# Mutations of a minibinder against a bacterial DUF2914 domain-containing protein

The target was a bacterial DUF2914 domain-containing protein.

Target sequence: MVLIPGFLGTARSQAFGEEPASFSPSIEKAVMCETMTGFLPQNASLVFSISIGKVVCFTSFNQVPREMLVYHAWYRKDQLSTKRKLVLKPPQWAAFTEIQLRETDKGPWRVEVTDDNGNILKILRFSITD

Starting binder sequence: MKVSVYKDDELVIVNTPDKKGVKDTYVNMETPNGEILHPTSQGKPGDKVLEVRIYNDDDDLLVTITIKPDGDKLKAKVDADDDIKVEVEN

The predicted pose of the binder on its target:
Amino acid sequence: MVLIPGFLGTARSQAFGEEPASFSPSIEKAVMCETMTGFLPQNASLVFSISIGKVVCFTSFNQVPREMLVYHAWYRKDQLSTKRKLVLKPPQWAAFTEIQLRETDKGPWRVEVTDDNGNILKILRFSITD
Amino acid sequence: MKVSVYKDDELVIVNTPDKKGVKDTYVNMETPNGEILHPTSQGKPGDKVLEVRIYNDDDDLLVTITIKPDGDKLKAKVDADDDIKVEVEN
Repeated sequence: MVLIPGFLGTARSQAFGEEPASFSPSIEKAVMCETMTGFLPQNASLVFSISIGKVVCFTSFNQVPREMLVYHAWYRKDQLSTKRKLVLKPPQWAAFTEIQLRETDKGPWRVEVTDDNGNILKILRFSITD
Repeated sequence: MKVSVYKDDELVIVNTPDKKGVKDTYVNMETPNGEILHPTSQGKPGDKVLEVRIYNDDDDLLVTITIKPDGDKLKAKVDADDDIKVEVEN
């Protein structure tokens, strides 16, 4: 809970001039997979053939305290390829993003799951091969 | 249900939701005019409501599609920019 209800409490006047450090949502599940059936990832892996045509990043979150932003930042060979905005809603939320695979996409990848301050919540590493 | 999203008369996204959720998304990551579209599929785990949001490369929200049960069928609510056409087939 980010908000302190009832400012009338005298303890509030003592230590709190500003809101405490932000509460972060907890990640329930984070996987790279080939496709989704609803909110169920299918064929989770760390290595994907370029011939499957796409790769999906699925994340689910518990303890979402308020509507808030997180991101899937997709990196190819340590260079940002695309950054996807997720709008989480309380109390639990799931989101997935995907990339379509092109001829140049072979090699090492990662997805960084971050909050809107750039804090990394999770890193998912994978690779694309023949 | 099939949801087809067109930008400037080009098919850019196909979504085939069922009561279990969205199975596949077709995304044109590199359009002929250089615009990249960023779909994100989301919702509450275990819920039958799926929200698809599509952003451009400047993080502008172009389309929101909300898909939910309607008896034995699905219902889609679409909020899209003027240059976006969305077709829904049951």

All structures and binding outcomes described here were computed rather than measured.

## K23H/P39A/Q42Y

The first candidate combined three binder mutations. K23 had grazed target T35 and M36, and P39 target R84 and T97, while Q42, in the binder's fourth strand, had hydrogen-bonded to target W93 and rested against W93 and A95.

With K23H/P39A/Q42Y, predicted binding became much worse than in the starting design, which remained the reference. No reliable bound arrangement emerged. Q42 had the most contact to lose, but its share of the damage could not be separated.

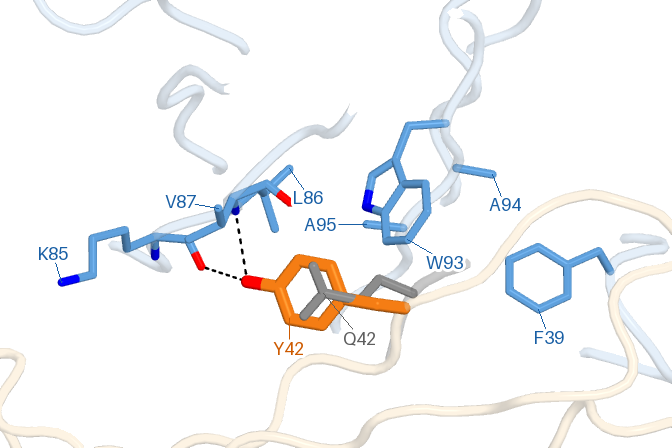
Q42Y near target W93, A94 and A95, with the old side chain in gray, the new one in orange and target residues in blue. Throughout, dashed lines are the polar contacts of just the one model drawn; the text counts only contacts that most of the models share.

## P45→W

Binder P45, in the loop after the fourth strand, had nestled against target Q92, W93 and A94.

P45→W was a large predicted regression from the reference. The complex could not be modelled with confidence. Tryptophan may have been too bulky here, and it also removed proline's restraint on the loop.

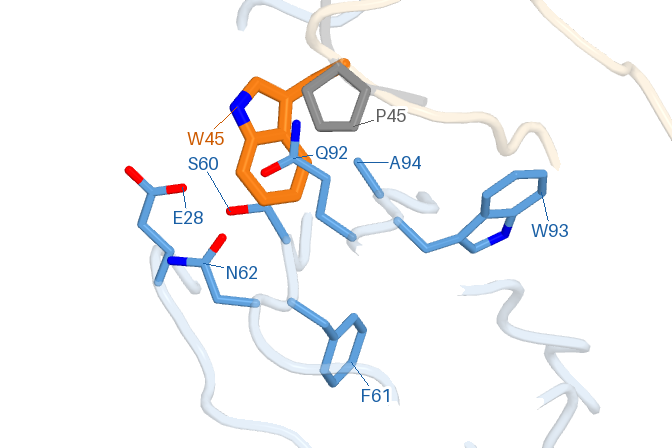
P45→W near target Q92, W93 and A94.

## D24→E

Binder D24, in the third strand, had made only marginal contact with target K54.

After D24→E, the complex was expected to form about as readily, and the reference was kept. The longer glutamate brushed target K54, F96 and E98, contacts apparently too slight to matter.

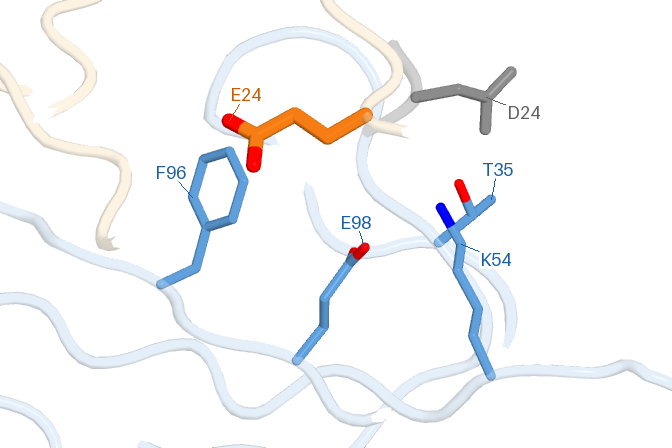
D24→E with target K54, F96 and E98.

## T40→Y

Binder T40, in the fourth strand, had hydrogen-bonded to the backbone of target K85 and lain against L86 and T97.

The T40→Y variant was predicted to bind far less strongly. Its placement was uncertain. A large aromatic ring probably could neither fit threonine's space nor reproduce its short hydrogen bond.

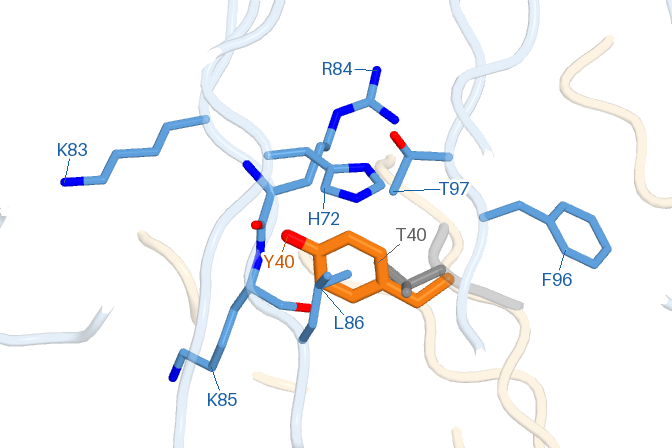
T40→Y, laid onto the earlier design's pose, near target K85, L86 and T97.

## P45→Y

This candidate placed tyrosine at binder position 45, where proline had contacted target Q92, W93 and A94.

Modelled binding worsened, though less than with tryptophan. Again no dependable complex was found, suggesting that aromatic rings were poor substitutes for the compact proline.

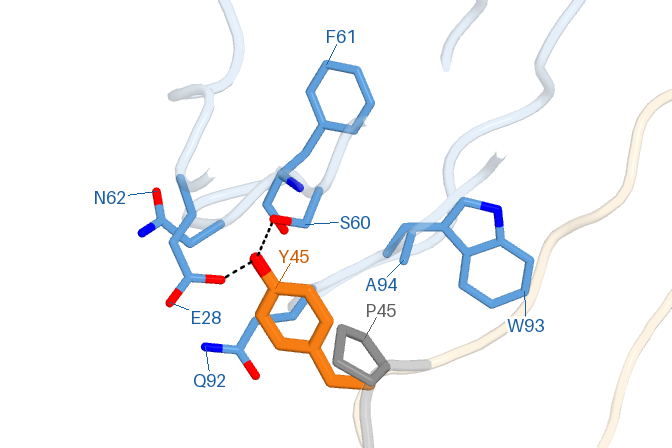
P45→Y beside target Q92, W93 and A94.

## D47→S

Binder D47, a loop residue, had only skimmed target F39.

D47→S was a predicted improvement and became the reference. Serine touched F39 just as lightly, so the contacts did not explain the gain. Removing a charge near a hydrophobic ring, or altering the loop's shape, may have helped.

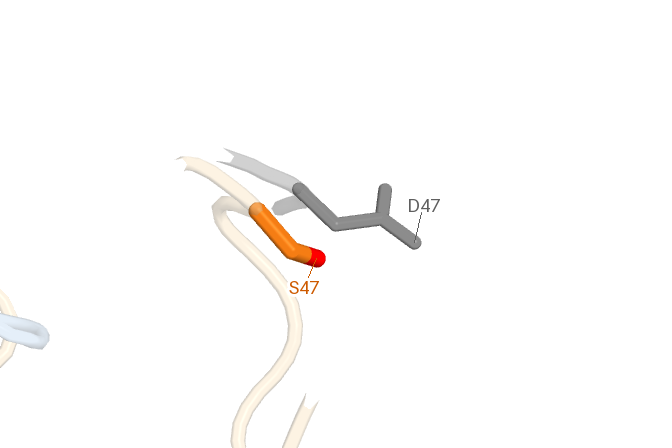
D47→S, with no target residue close enough to be drawn.

## P45→A

Alanine next replaced the binder proline that had rested against target Q92, W93 and A94.

The complex was predicted to form less readily than with the reference. Alanine retained only a faint contact with A94. Since both larger and smaller replacements had fared worse, the site seemed to favor proline's particular shape, its rigidity, or both.

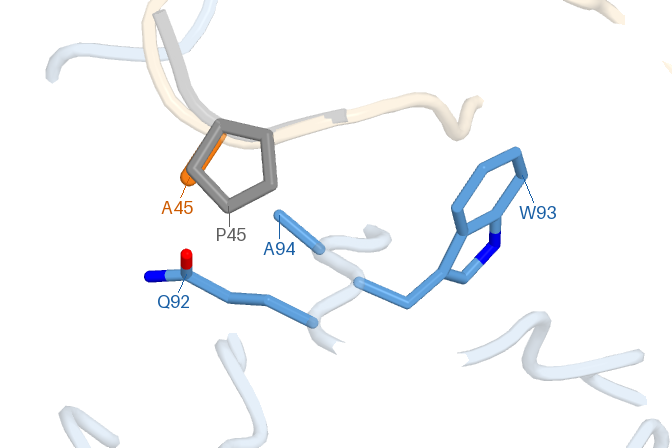
P45→A with target Q92, W93 and A94.

## K20→R/S47→Q/L50→A

Binder K20, in a loop, had lacked any stable target contact, and S47 had grazed target F39. L50, in the fifth strand, had leaned against target F39 and F96.

This variant was expected to bind far less strongly. It had no convincing bound position. Trimming leucine away from the aromatic rings was a plausible cause, although the other mutations may have contributed.

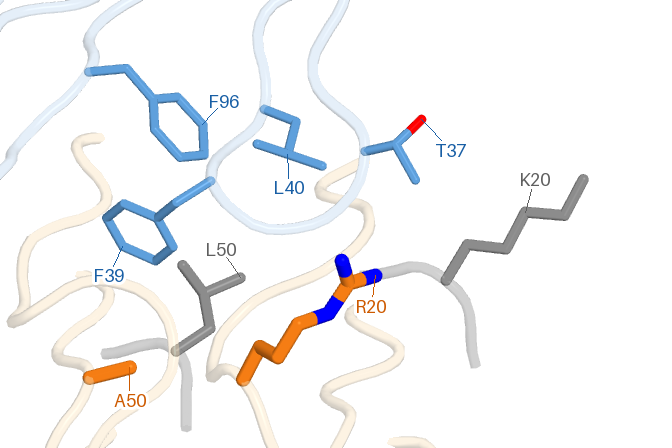
L50→A and K20→R near target T37, F39 and F96.

## V22→I/G43→P/E51→K

Binder V22 had lightly touched target T37 and G38, and E51 had brushed target W93. G43, in the fourth strand, had formed a backbone-to-backbone hydrogen bond with target A94.

With all three mutations, computed binding deteriorated sharply. The binder could not be placed reliably. Proline lacks an amide hydrogen and distorts strands, so it may have broken the pairing with A94, but it was not tested alone.

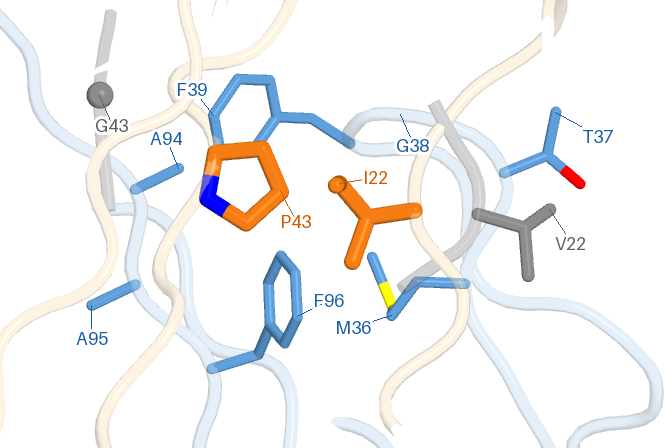
G43→P and V22→I, laid onto the earlier design's pose, near target T37, G38 and A94.

## D59→L

Binder D59, a loop residue, had lain against target K85.

D59→L produced essentially no predicted change, and the reference stood. Leucine kept that contact and added a hydrogen bond to K85 through its own backbone, while binder H38 lost one to target R84. These changes may have offset each other; the negative charge appeared dispensable.

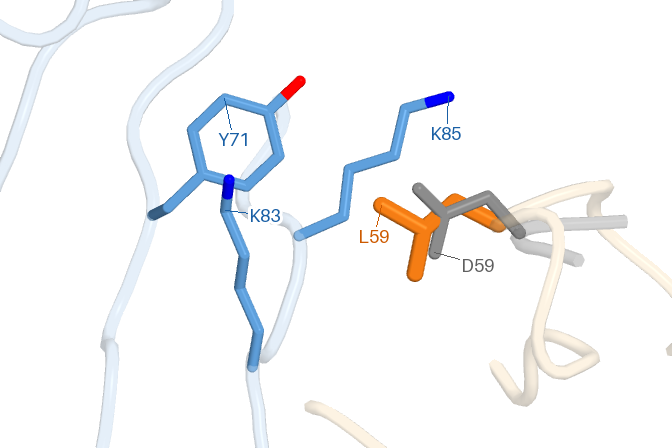
D59→L with target Y71, K83 and K85.

## N15→Q/V22→L/D24→N

Binder N15, in the second strand, had made no lasting target contact. In the third strand, V22 had skimmed target T37 and G38, and D24 target K54.

With these mutations the complex was expected to form more readily, and the candidate became the reference. Q15 still lacked a stable contact, L22 grazed G38, and N24 grazed K54. Such slight contacts did not account for the gain, and no single mutation could be credited.

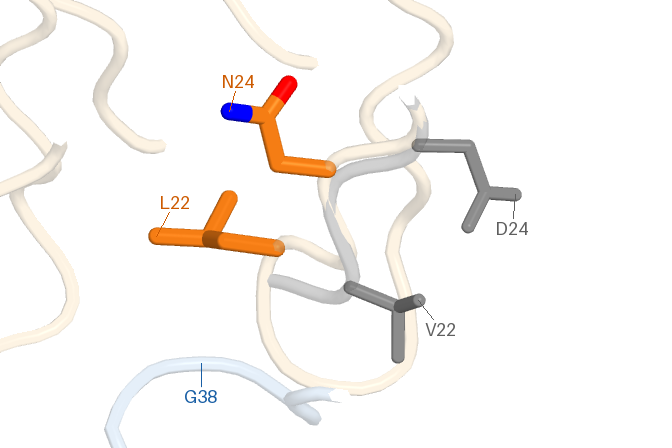
V22→L and D24→N near target G38, with the old binder laid onto the new pose.

## G21→S/Q42→R/R53→D

Binder G21, in a loop, had shared a backbone hydrogen bond with target G38. Q42 had hydrogen-bonded to target W93 and contacted W93 and A95, while R53, in the fifth strand, had sat near the like-charged target K89.

The variant was predicted to bind far less strongly. No trustworthy complex was obtained. Any relief of repulsion from K89 was perhaps outweighed by disturbance at positions 21 or 42, although the effects were inseparable.

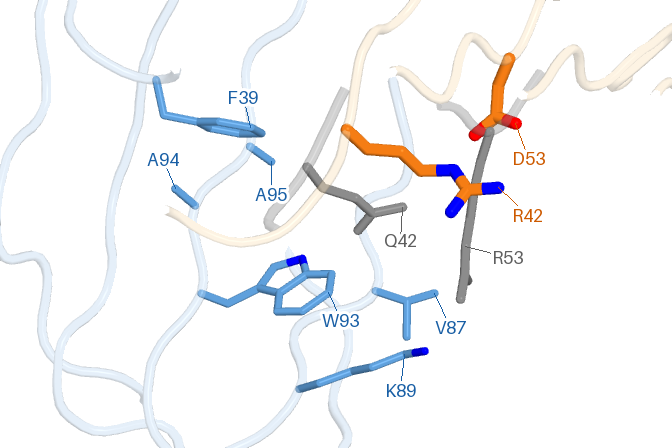
Q42→R and R53→D near target K89, W93 and A95.

## G43→M

Methionine replaced binder G43, whose backbone had paired with target A94.

Predicted binding became worse. The backbone hydrogen bond nevertheless survived, methionine reached target F39 and F96, and binder K44 gained contact with target W93. Accommodating a side chain may have cost more than these contacts returned.

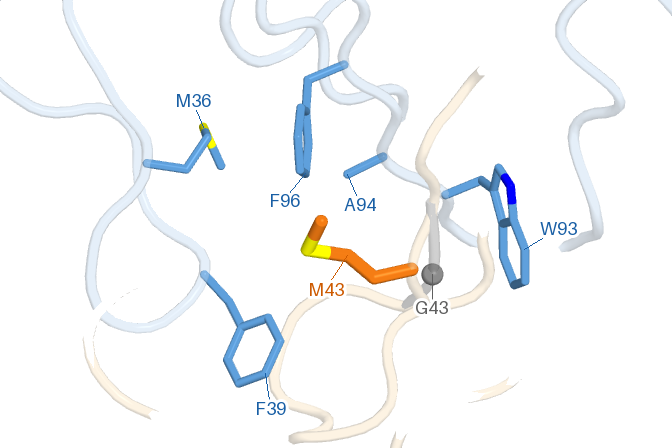
G43→M among target F39, A94 and F96.

## G43→A

This candidate added only a methyl group to binder G43, the backbone partner of target A94.

G43→A was a large predicted regression. The hydrogen bond persisted, alanine met target F39, and binder K44 gained contact with target W93, but binder P45 lost its hold on A94. Because alanine fared worse than methionine, size alone was no explanation. Glycine may have permitted a close approach or backbone shape that both disturbed, with methionine's wider contacts partly compensating.

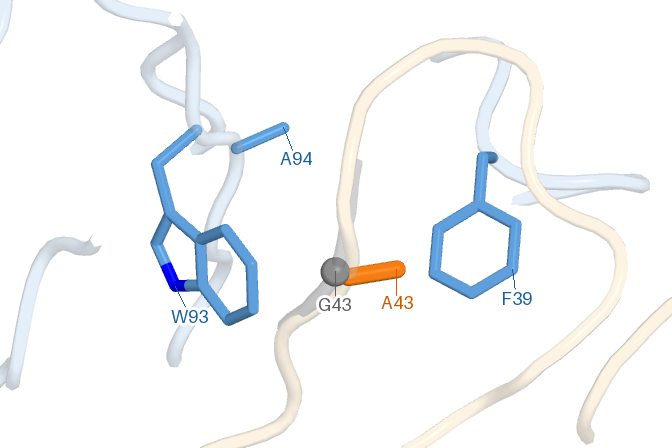
G43→A near target F39, W93 and A94.

## Y26→K

Binder Y26, in the third strand, had rested against target E98.

After Y26→K, the complex was expected to form less readily. Lysine made no salt bridge with E98 and merely brushed target Q100. The broad tyrosine ring probably offered a better contact surface than a flexible, charged chain.

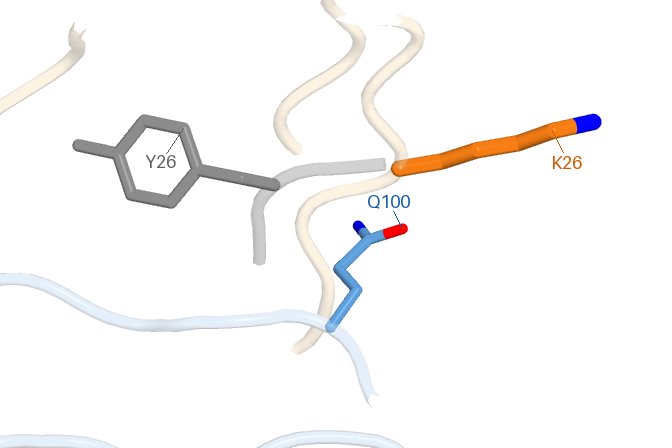
Y26→K near target Q100, with the old binder laid onto the new pose.

## P17→F

Binder P17, in the second strand, had made no consistent contact with the target.

The P17→F variant was predicted to bind far more strongly and became the reference. Phenylalanine made no consistent contact either, but binder K20 now lay against target T37 and formed a backbone-to-backbone hydrogen bond with G38. The effect was therefore probably indirect: replacing proline may have let the strand and adjoining loop settle into a better position.

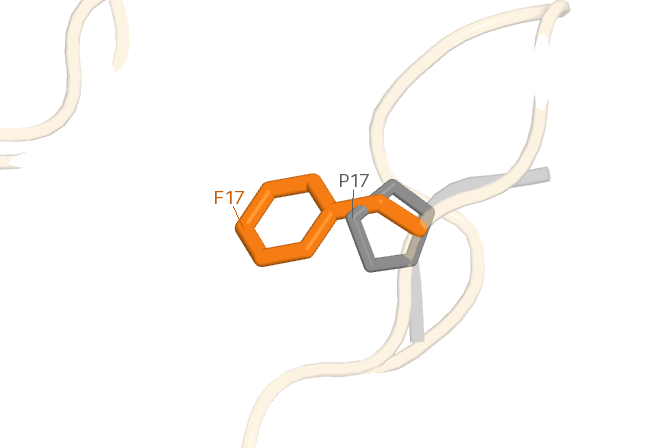
P17→F, with no target residue near enough to be shown.

## The resulting design

The best design carried N15→Q/P17→F/V22→L/D24→N/D47→S. Its interface was modelled with confidence, and its predicted binding far exceeded that of the starting design.

Final binder sequence: MKVSVYKDDELVIVQTFDKKGLKNTYVNMETPNGEILHPTSQGKPGSKVLEVRIYNDDDDLLVTITIKPDGDKLKAKVDADDDIKVEVEN

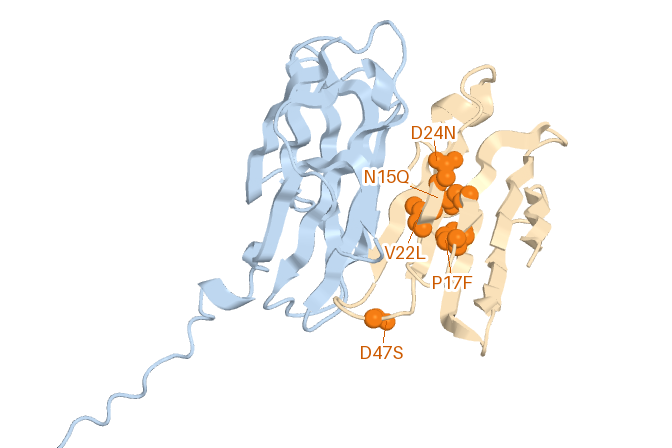
The whole final complex, with the target in pale blue, the binder in pale orange and side chains that differ from the start as orange spheres.

## What the target favored

The predictions favored a binder strand paired with the target's, joining the backbones of binder S41 and G43 to target F96 and A94. Glycine was preferred at binder position 43, compact threonine at 40 against target L86 and T97, and proline at 45 against target Q92, W93 and A94. Binder Q42 lay against target W93 and A95, though it was never mutated alone.

Beside this strand, binder L50 covered target F39 and F96, and L22 also met F96, suggesting a preference for hydrophobic side chains there. Binder K20 anchored its loop at target T37 and G38. The final model also contained hydrogen bonds from binder T25 and V27 to target E98 and Q100, and a salt bridge between binder E51 and target K89, none tested in isolation.

The predicted gains came from binder positions with little direct contact, notably phenylalanine in place of proline at 17 and serine in place of aspartate at 47. The predictions argued against aromatic bulk at binder positions 40 and 45, alanine at 45, a side chain at 43, and lysine in place of tyrosine at 26.